# Swapping residues in an antibody against a Pseudobutyrivibrio HNH endonuclease

The target is an HNH endonuclease from Pseudobutyrivibrio: MSKSIMHQKDGTCYLCMMLKGDYDDHKITEEHHAVFGIANRNLAEHYGLKVYLCPEHHRTGKEAVHRNYKITKYLQEKAQVVFESKYPNESFREIFGKNFKLEDKPPEKKEIPKEPGFRFLEEE

The starting antibody Fv, numbered sequentially along each chain: VH: EVQLVESGGGLVQPGGSLRLSCAASGFTLSAAIMHWVRQAPGKGLEWVAKILVKHGITYYADSVKGRFTISADTSKNTAYLQMNSLRAEDTAVYYCSRVELDSDSEAFDYWGQGTLVTVSS VL: DIQMTQSPSSLSASVGDRVTITCRASQDIYDELAWYQQKPGKAPKLLIYSADTLESGVPSRFSGSRSGTDFTLTISSLQPEDFATYYCQQDYDVTSYTFGQGTKVEIK

A model of the two together, with the target as the first chain:
Amino acid sequence: MSKSIMHQKDGTCYLCMMLKGDYDDHKITEEHHAVFGIANRNLAEHYGLKVYLCPEHHRTGKEAVHRNYKITKYLQEKAQVVFESKYPNESFREIFGKNFKLEDKPPEKKEIPKEPGFRFLEEE
Amino acid sequence: EVQLVESGGGLVQPGGSLRLSCAASGFTLSAAIMHWVRQAPGKGLEWVAKILVKHGITYYADSVKGRFTISADTSKNTAYLQMNSLRAEDTAVYYCSRVELDSDSEAFDYWGQGTLVTVSS
Amino acid sequence: DIQMTQSPSSLSASVGDRVTITCRASQDIYDELAWYQQKPGKAPKLLIYSADTLESGVPSRFSGSRSGTDFTLTISSLQPEDFATYYCQQDYDVTSYTFGQGTKVEIK
Repeated sequence: MSKSIMHQKDGTCYLCMMLKGDYDDHKITEEHHAVFGIANRNLAEHYGLKVYLCPEHHRTGKEAVHRNYKITKYLQEKAQVVFESKYPNESFREIFGKNFKLEDKPPEKKEIPKEPGFRFLEEE
Repeated sequence: EVQLVESGGGLVQPGGSLRLSCAASGFTLSAAIMHWVRQAPGKGLEWVAKILVKHGITYYADSVKGRFTISADTSKNTAYLQMNSLRAEDTAVYYCSRVELDSDSEAFDYWGQGTLVTVSS
Repeated sequence: DIQMTQSPSSLSASVGDRVTITCRASQDIYDELAWYQQKPGKAPKLLIYSADTLESGVPSRFSGSRSGTDFTLTISSLQPEDFATYYCQQDYDVTSYTFGQGTKVEIK
């Protein structure tokens, strides 16, 4: 079991901090692997590309990673940045098969991949 | 059609070693996560180890960590479980199973027939 | 490790009965649960994945459901070929997969 290289498990929510400037450290949080897919979930566990999210940012809120593709992309980009900083002699693209930092352009309209442990909640 | 065939089981003394093989057909090992799951006689299922074959990344159950090594040879389309320092509690039928990297779930959709390992004096 | 507590450990039923088996996780695993059937001398067979999704080729009398950390396998009308042992398994923790201890379904 790896420790995260992105976020300490300290009672803070990563997205509360990054999106809202809310550094409250008494939140109930859930572990989230920051890169999608069965292969990528296993790789994220191995490399510590994990964050801790409150239920609102994990599943239920409008800026939840499971409900908002822009937030999903944001975490994948952050995971790549952190990975390249921590493992400068390894290629993120070769290991994960994608380069998320080149997606600064307007994103293509794609369906979000259906992956175990990661599902978008149904729309109202 | 997907098939998994385990082999290499047998009788071994405590402290001994044994290598199990899982020959795969109907898919390419590098597109899969391979697992070993064991079942002691009359008991339930216990997960043992997994390997992300393409990346060589492995995980082990605490009960076998440091004694067992999972590996794969993609040229033979075969996964292996090297078992060292065997104990009586390792006596079980050993199954290999598979998860495709592009599947909907990490559930084990294909299982081999199993191979029996007996650790006894 | 995530503990999976399965109940009952055994049950007796007749052909045509509705059978339910429960599995409780020691923490939230969302819908990351599978059900397996195992007959004596055979490898396990996947029945249900993602808590409620039926594996291809599995009869529709099998169904799964989730309420929080409680998961249920239901056989709506038990058939002679359904006498077996059933296991739940969490696949939420990709570093340590755990099974319930099993439920043996026997003919009455």

Every structure and change in binding here is a prediction, not a measurement.

## VH S103I and E106S

In CDR-H3, VH Ser103 grazes target Ile38. VH Glu106 rests against Ile38, forms a salt bridge with Arg41 and hydrogen-bonds to Asn42. The double mutant should bind far less avidly than the starting design, which remains the template.

No reliable pose emerges. Losing the glutamate's charge and reach is a plausible cause, though either swap could contribute.

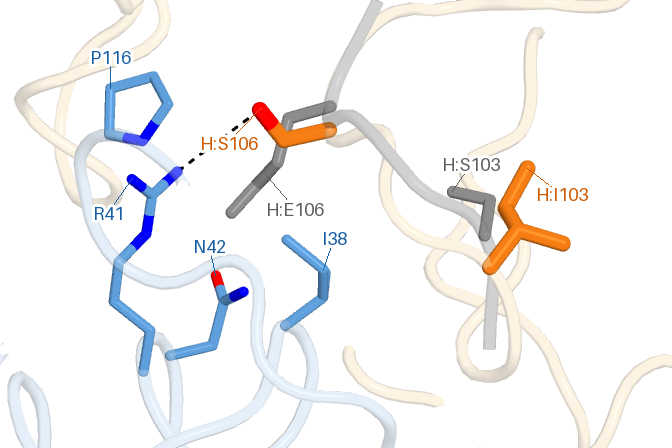
VH E106S and S103I near target Ile38, Arg41 and Asn42, with old side chains gray, new ones orange and target residues blue. Dashes in these pictures mark polar contacts in a single prediction; the text follows the consensus of the predictions, so the two can differ.

## VH H55N and VL D28N

VH His55, in CDR-H2, lies against target Leu43 and hydrogen-bonds to the Ile95 backbone. VL Asp28, in CDR-L1, has no lasting contact. Adding these swaps should make binding tighter, so both enter the template.

VH Asn55 keeps Leu43 but loses the hydrogen bond, while VL Asn28 brushes target Glu30. Removing a negative charge near that glutamate may help.

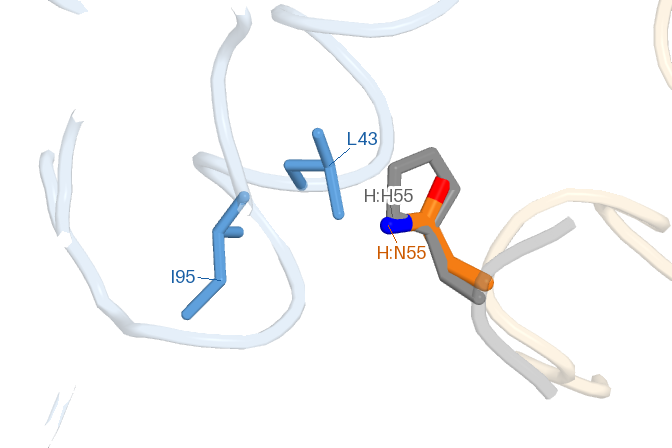
VH H55N beside target Leu43 and Ile95.

## VH L52R and D102S

VH Leu52 sits against target Leu43, and VH Asp102 skims Pro116. In this variant, predicted recognition of the target is much poorer.

The complex cannot be placed with confidence. A charged arginine probably makes a poor substitute in a leucine-to-leucine contact.

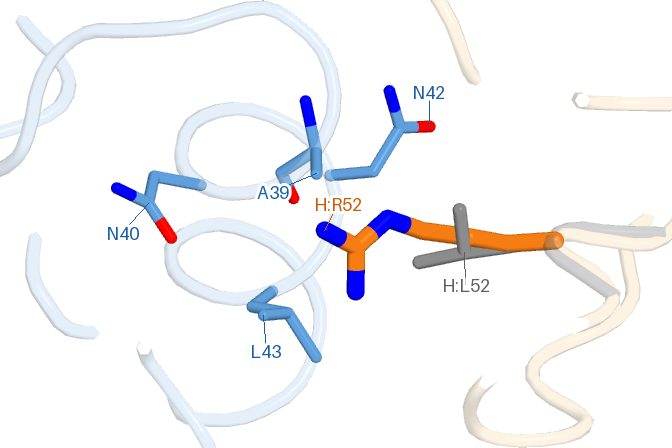
VH L52R, overlaid on the template's pose, near target Ala39, Asn42 and Leu43.

## VH S103D and S105D

Both serines lightly touch target Ile38, and VH Ser103 also reaches Pro116 and Gly117. If you make these swaps, predicted binding goes down sharply.

No dependable pose results. Extra negative charge may suit neither these nonpolar neighbors nor an already acidic CDR-H3.

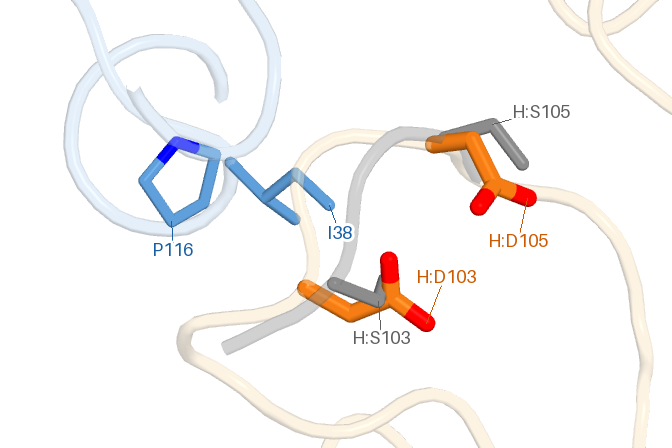
VH S103D and S105D, overlaid on the template's pose, near target Ile38 and Pro116.

## VH S103A and D104L, VL D31N and Y92W

VH Ser103 skims target Ile38, Pro116 and Gly117, VH Asp104 grazes Gly117, and VL Asp31 brushes Arg119. In CDR-L3, VL Tyr92 hydrogen-bonds to Arg41 through its backbone. This mutant should bind far less avidly than the template.

The pose shifts. VL Trp92 keeps the backbone bond and VH Ala103 still grazes Ile38, but VH Leu104 and VL Asn31 have no stable partner. Light contacts around Pro116 to Arg119 may help position the antibody.

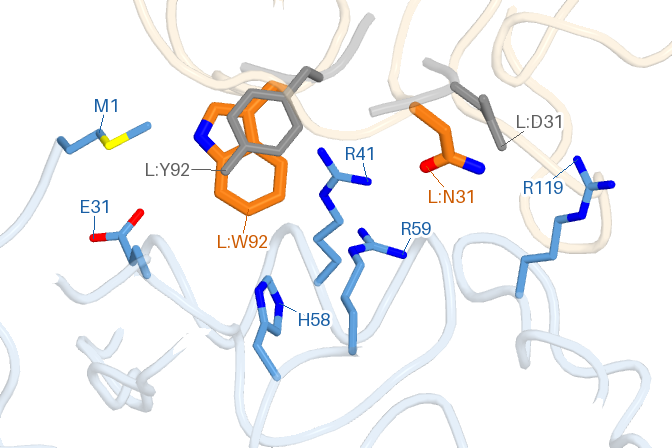
VL Y92W and D31N near target Arg41, His58, Arg59 and Arg119.

## VH L52F, N55D and D102G, VL N28Y

VH Leu52 and Asn55 both meet target Leu43, while VH Asp102 grazes Pro116 and VL Asn28 grazes Glu30. Adding these swaps should make binding much weaker.

The pose is unresolved. Bulk and charge beside Leu43 are suspects, as is a more flexible CDR-H3.

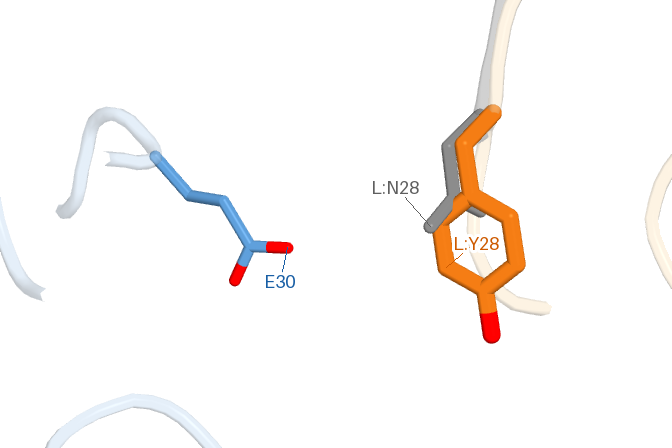
VL N28Y, overlaid on the template's pose, beside target Glu30.

## VH N55R and I57Y

VH Asn55 contacts target Leu43, and VH Ile57 leans on His46. In this variant, predicted recognition is poorer.

VH Arg55 trades Leu43 for Ile95. VH Tyr57 spreads across Leu43, His46 and Tyr47, hydrogen-bonding to the last. These richer contacts do not explain the decline.

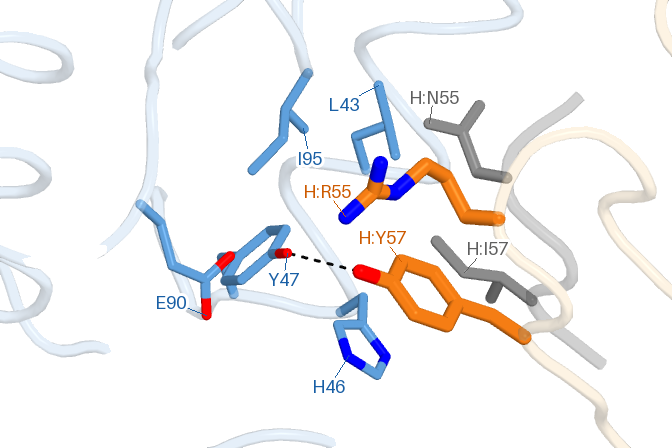
VH I57Y and N55R near target Leu43, His46, Tyr47 and Ile95.

## VH S103F and S105R, VL Y30R and V94D

Both VH serines skim target Ile38. VL Tyr30 hydrogen-bonds to Glu30 and lies against His58 and Arg59, while VL Val94 nestles against Arg41 and Glu45. If you make these swaps, predicted binding drops steeply.

No credible pose appears. VL Arg30 would face target Arg59, and VL Asp94 would face Glu45, so repulsion may contribute.

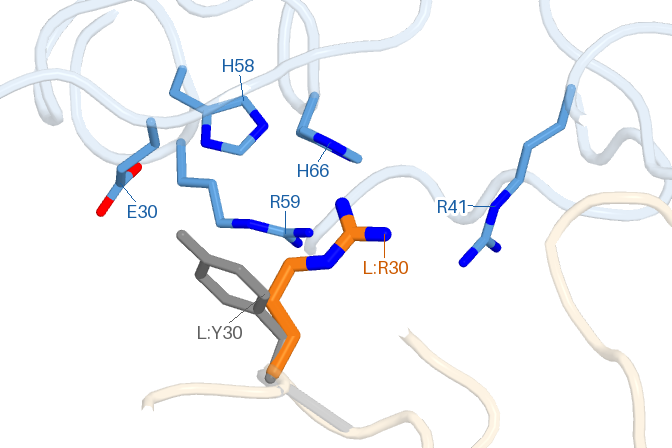
VL Y30R, overlaid on the template's pose, near target Glu30, His58 and Arg59.

## VH N55R and S105M

VH Asn55 rests on target Leu43, and VH Ser105 brushes Ile38. The mutant should bind far less avidly than the template.

The pose is uncertain. Since N55R retains a pose alongside I57Y, suspicion falls partly on the larger side chain at VH 105.

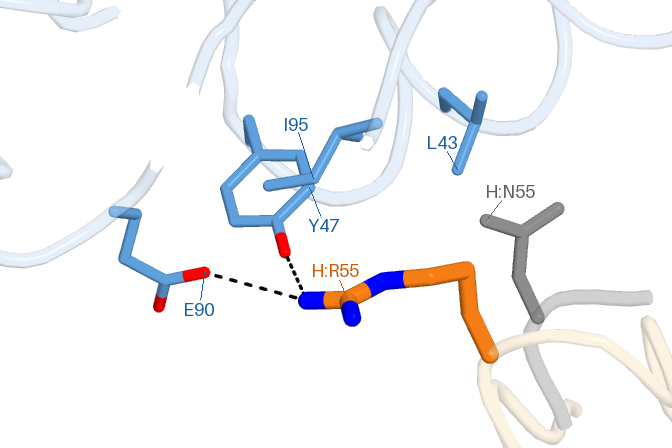
VH N55R near target Leu43, Tyr47, Glu90 and Ile95.

## VH N55F and S103L, VL D31G and Y92R

VH Asn55 meets target Leu43, VH Ser103 skims Ile38, Pro116 and Gly117, VL Asp31 grazes Arg119, and the VL Tyr92 backbone binds Arg41. Adding these swaps should make binding much weaker.

There is no trustworthy pose to inspect. Placing another arginine beside target Arg41 is one possible cost.

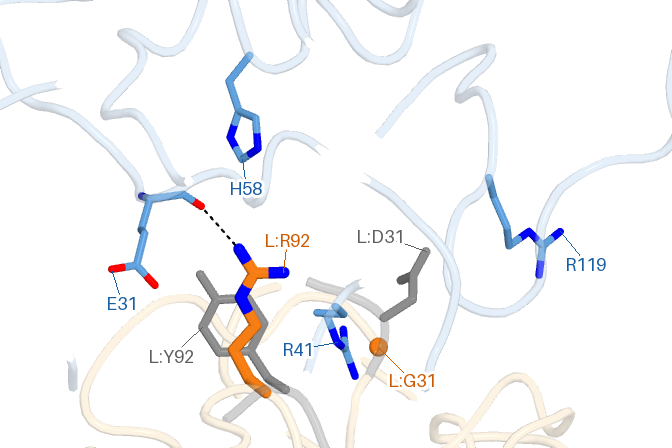
VL Y92R and D31G near target Glu31, Arg41 and Arg119.

## VH E100L and D104S, VL Y30L and V94I

VH Glu100 grazes target Ile38, and VH Asp104 grazes Gly117. VL Tyr30 hydrogen-bonds to Glu30 and meets His58 and Arg59, while VL Val94 touches Arg41 and Glu45. In this variant, predicted recognition is better, and it becomes the template.

VL Ile94 now fits against His33, Arg41 and Asn42. VL Leu30 gives up the hydrogen bond and lies against Arg59 and His66. VH Leu100 still brushes Ile38, and VH Ser104 skims Pro116 and Gly117. Better nonpolar fit and a less acidic CDR-H3 could both help, but no swap is isolated.

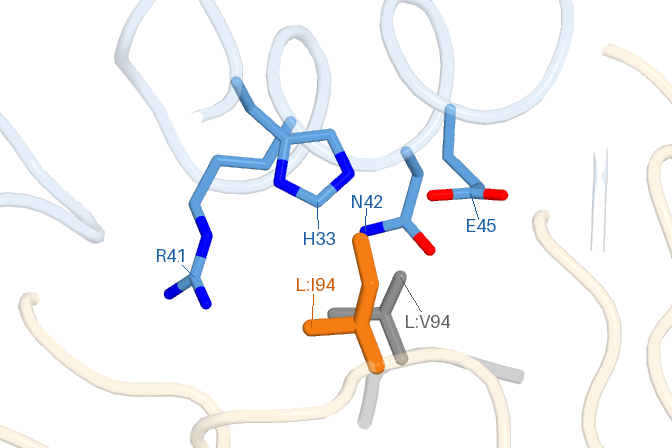
VL V94I among target His33, Arg41, Asn42 and Glu45.

## VH N55H and VL Y92E

VH Asn55 touches target Leu43, and VL Tyr92 offers its backbone to Arg41. If you make these swaps, predicted binding goes down.

The restored VH His55 still meets Leu43. VL Glu92 keeps the backbone bond and forms a salt bridge with Arg41, but VL Glu32 loses its own. The new acid seems to displace an existing partner rather than add to it.

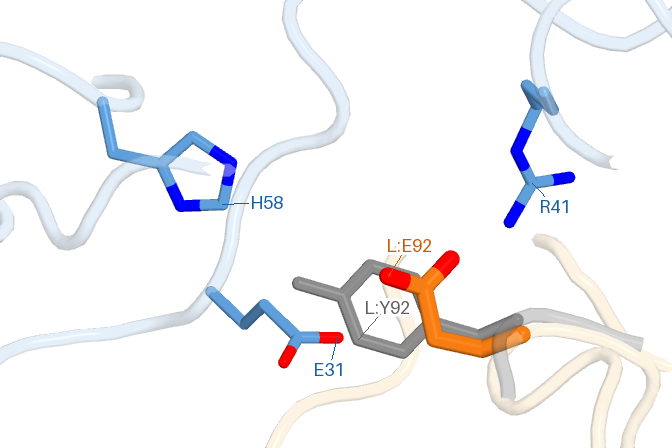
VL Y92E near target Glu31, Arg41 and His58.

## VH E106Q and VL I94N

VH Glu106 contacts target Ile38 and hydrogen-bonds to Asn42, while VL Ile94 sits against His33, Arg41 and Asn42. This mutant should bind far less avidly than the template.

No convincing pose remains. Both changes keep roughly the same size, suggesting that the glutamate's charge, the isoleucine's nonpolar surface, or both matter.

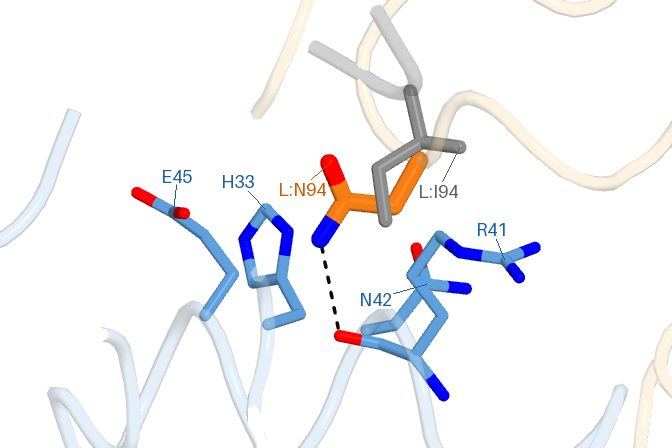
VL I94N among target His33, Arg41, Asn42 and Glu45.

## VH Y59W and L101F

VH Tyr59 lies against target Glu45, and VH Leu101 covers Ala39. Adding these swaps should make binding tighter, and both join the template.

VH Trp59 moves onto Asn42, VH Phe101 stays on Ala39, and VH Leu52 now reaches Ala39 too. Larger rings may fill the space along this helix more snugly, with alanine's small side chain leaving room.

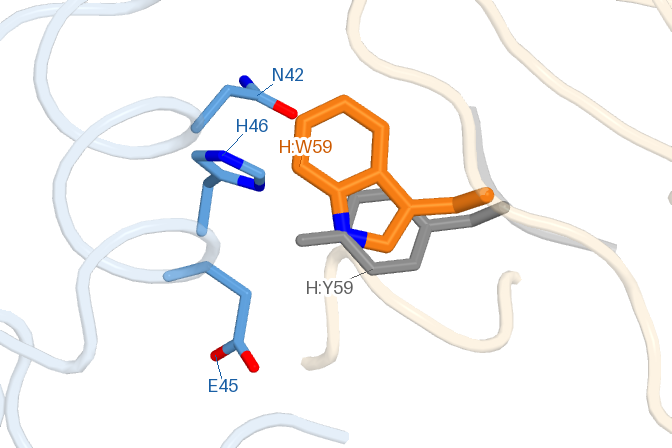
VH Y59W near target Asn42, Glu45 and His46.

## VH F101D and E106R, VL D31E and S50I

VH Phe101 covers target Ala39, and VH Glu106 engages Ile38 and Asn42. VL Asp31 now forms a salt bridge with Arg119, which VL Ser50 in CDR-L2 also touches. In this variant, predicted recognition is much poorer.

VH Arg106 lands near the like charge of Arg41. VL Glu31 switches to Arg59, VL Ile50 loses steady contact, and neighboring VL contacts reshuffle. VH Asp101 gains a hydrogen bond to the Ala39 backbone, but repulsion and the release of Arg119 probably outweigh it.

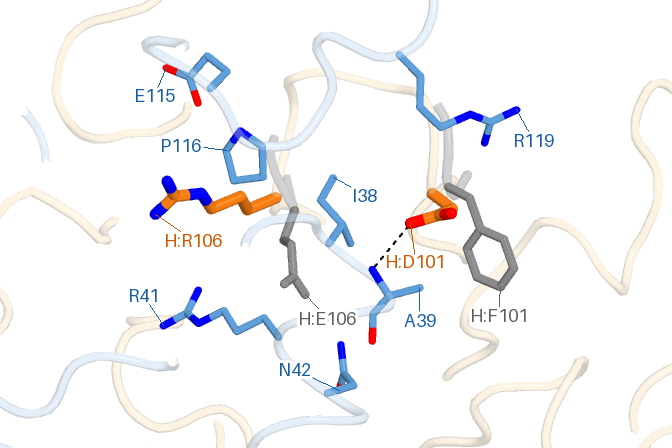
VH E106R and F101D near target Ile38, Ala39, Arg41 and Asn42.

## VH E106F, VL L30A, D31Y and E32W

VH Glu106 meets target Ile38 and Asn42, and VL Leu30 meets Arg59 and His66. VL Asp31 and Glu32 form salt bridges with Arg119 and Arg41, respectively. If you make these swaps, predicted binding falls sharply.

The pose cannot be pinned down. Replacing acids with bulky rings likely leaves those arginines without charge partners.

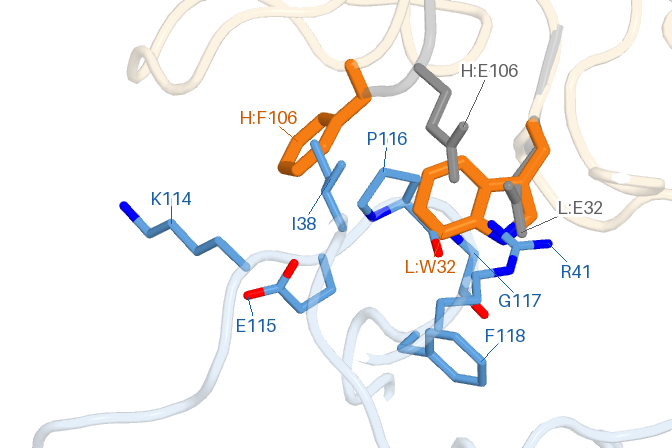
VH E106F and VL E32W, overlaid on the template's pose, near target Ile38, Arg41 and Pro116.

## VH L100I and F101M, VL N28K and Y92N

VH Leu100 brushes target Ile38, VH Phe101 covers Ala39, VL Asn28 rests on Arg59, and the VL Tyr92 backbone binds Arg41. The mutant should bind far less avidly than the template.

No firm pose emerges. Lysine beside Arg59 and the loss of aromatic rings are both possible causes.

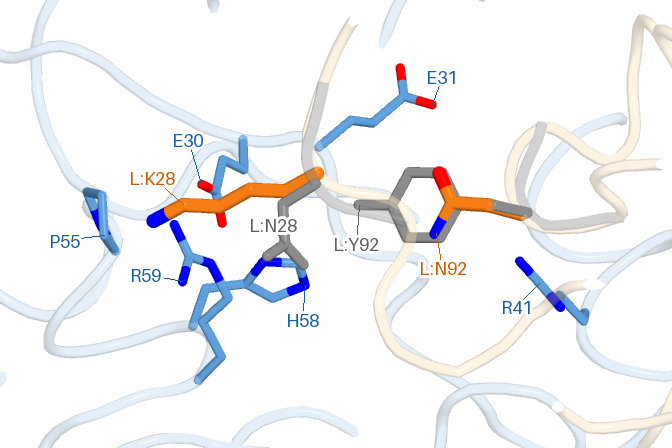
VL Y92N and N28K, overlaid on the template's pose, near target Glu30, Arg41 and Arg59.

## What this target wants from a binder

The best design carries VH H55N, Y59W, E100L, L101F and D104S, with VL D28N, Y30L and V94I. It is predicted to bind far better than the start, with moderate confidence in the modelled interface.

Its sequence is: VH: EVQLVESGGGLVQPGGSLRLSCAASGFTLSAAIMHWVRQAPGKGLEWVAKILVKNGITWYADSVKGRFTISADTSKNTAYLQMNSLRAEDTAVYYCSRVLFDSSSEAFDYWGQGTLVTVSS VL: DIQMTQSPSSLSASVGDRVTITCRASQNILDELAWYQQKPGKAPKLLIYSADTLESGVPSRFSGSRSGTDFTLTISSLQPEDFATYYCQQDYDITSYTFGQGTKVEIK

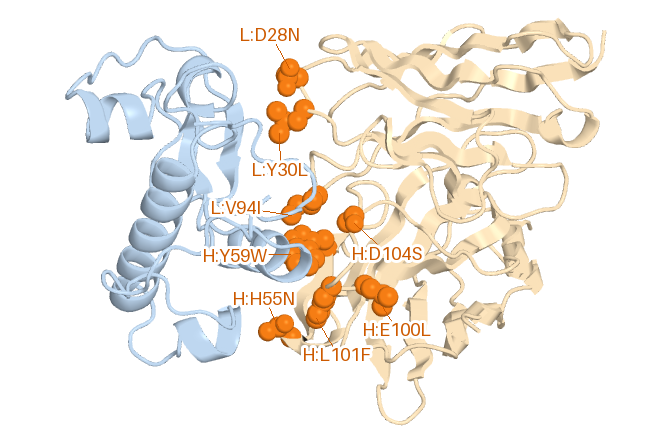
The final complex, with the target pale blue, the binder pale orange and the changed side chains as orange spheres.

The predictions favor nonpolar cover along the target's helical stretch from Ile38 to His46: VH Val99 on Ile38, aromatic VH Phe101 and Trp59 on Ala39 and Asn42, VH Leu52 on Ala39 and Leu43, and VH Ile57 on His46. Small, neutral VH Asn55 sits beside Leu43. VL Ile94 fits against His33, Arg41 and Asn42, and VL Leu30 against Arg59 and His66.

They also favor keeping the polar anchors: acidic VL Glu32 and Asp31 for target Arg41 and Arg119, the VL Tyr92 backbone for Arg41, and VH Lys50 and Glu106 for Asn42.

They disfavor positive charge near target Arg41 or Arg59, a competing acid at VL 92, and polar replacements for VL Ile94. Every variant that changes VH Ser103, Ser105 or Glu106 is predicted to bind far worse, so these look best left alone. Because swaps always come in groups, each single-position preference remains an inference.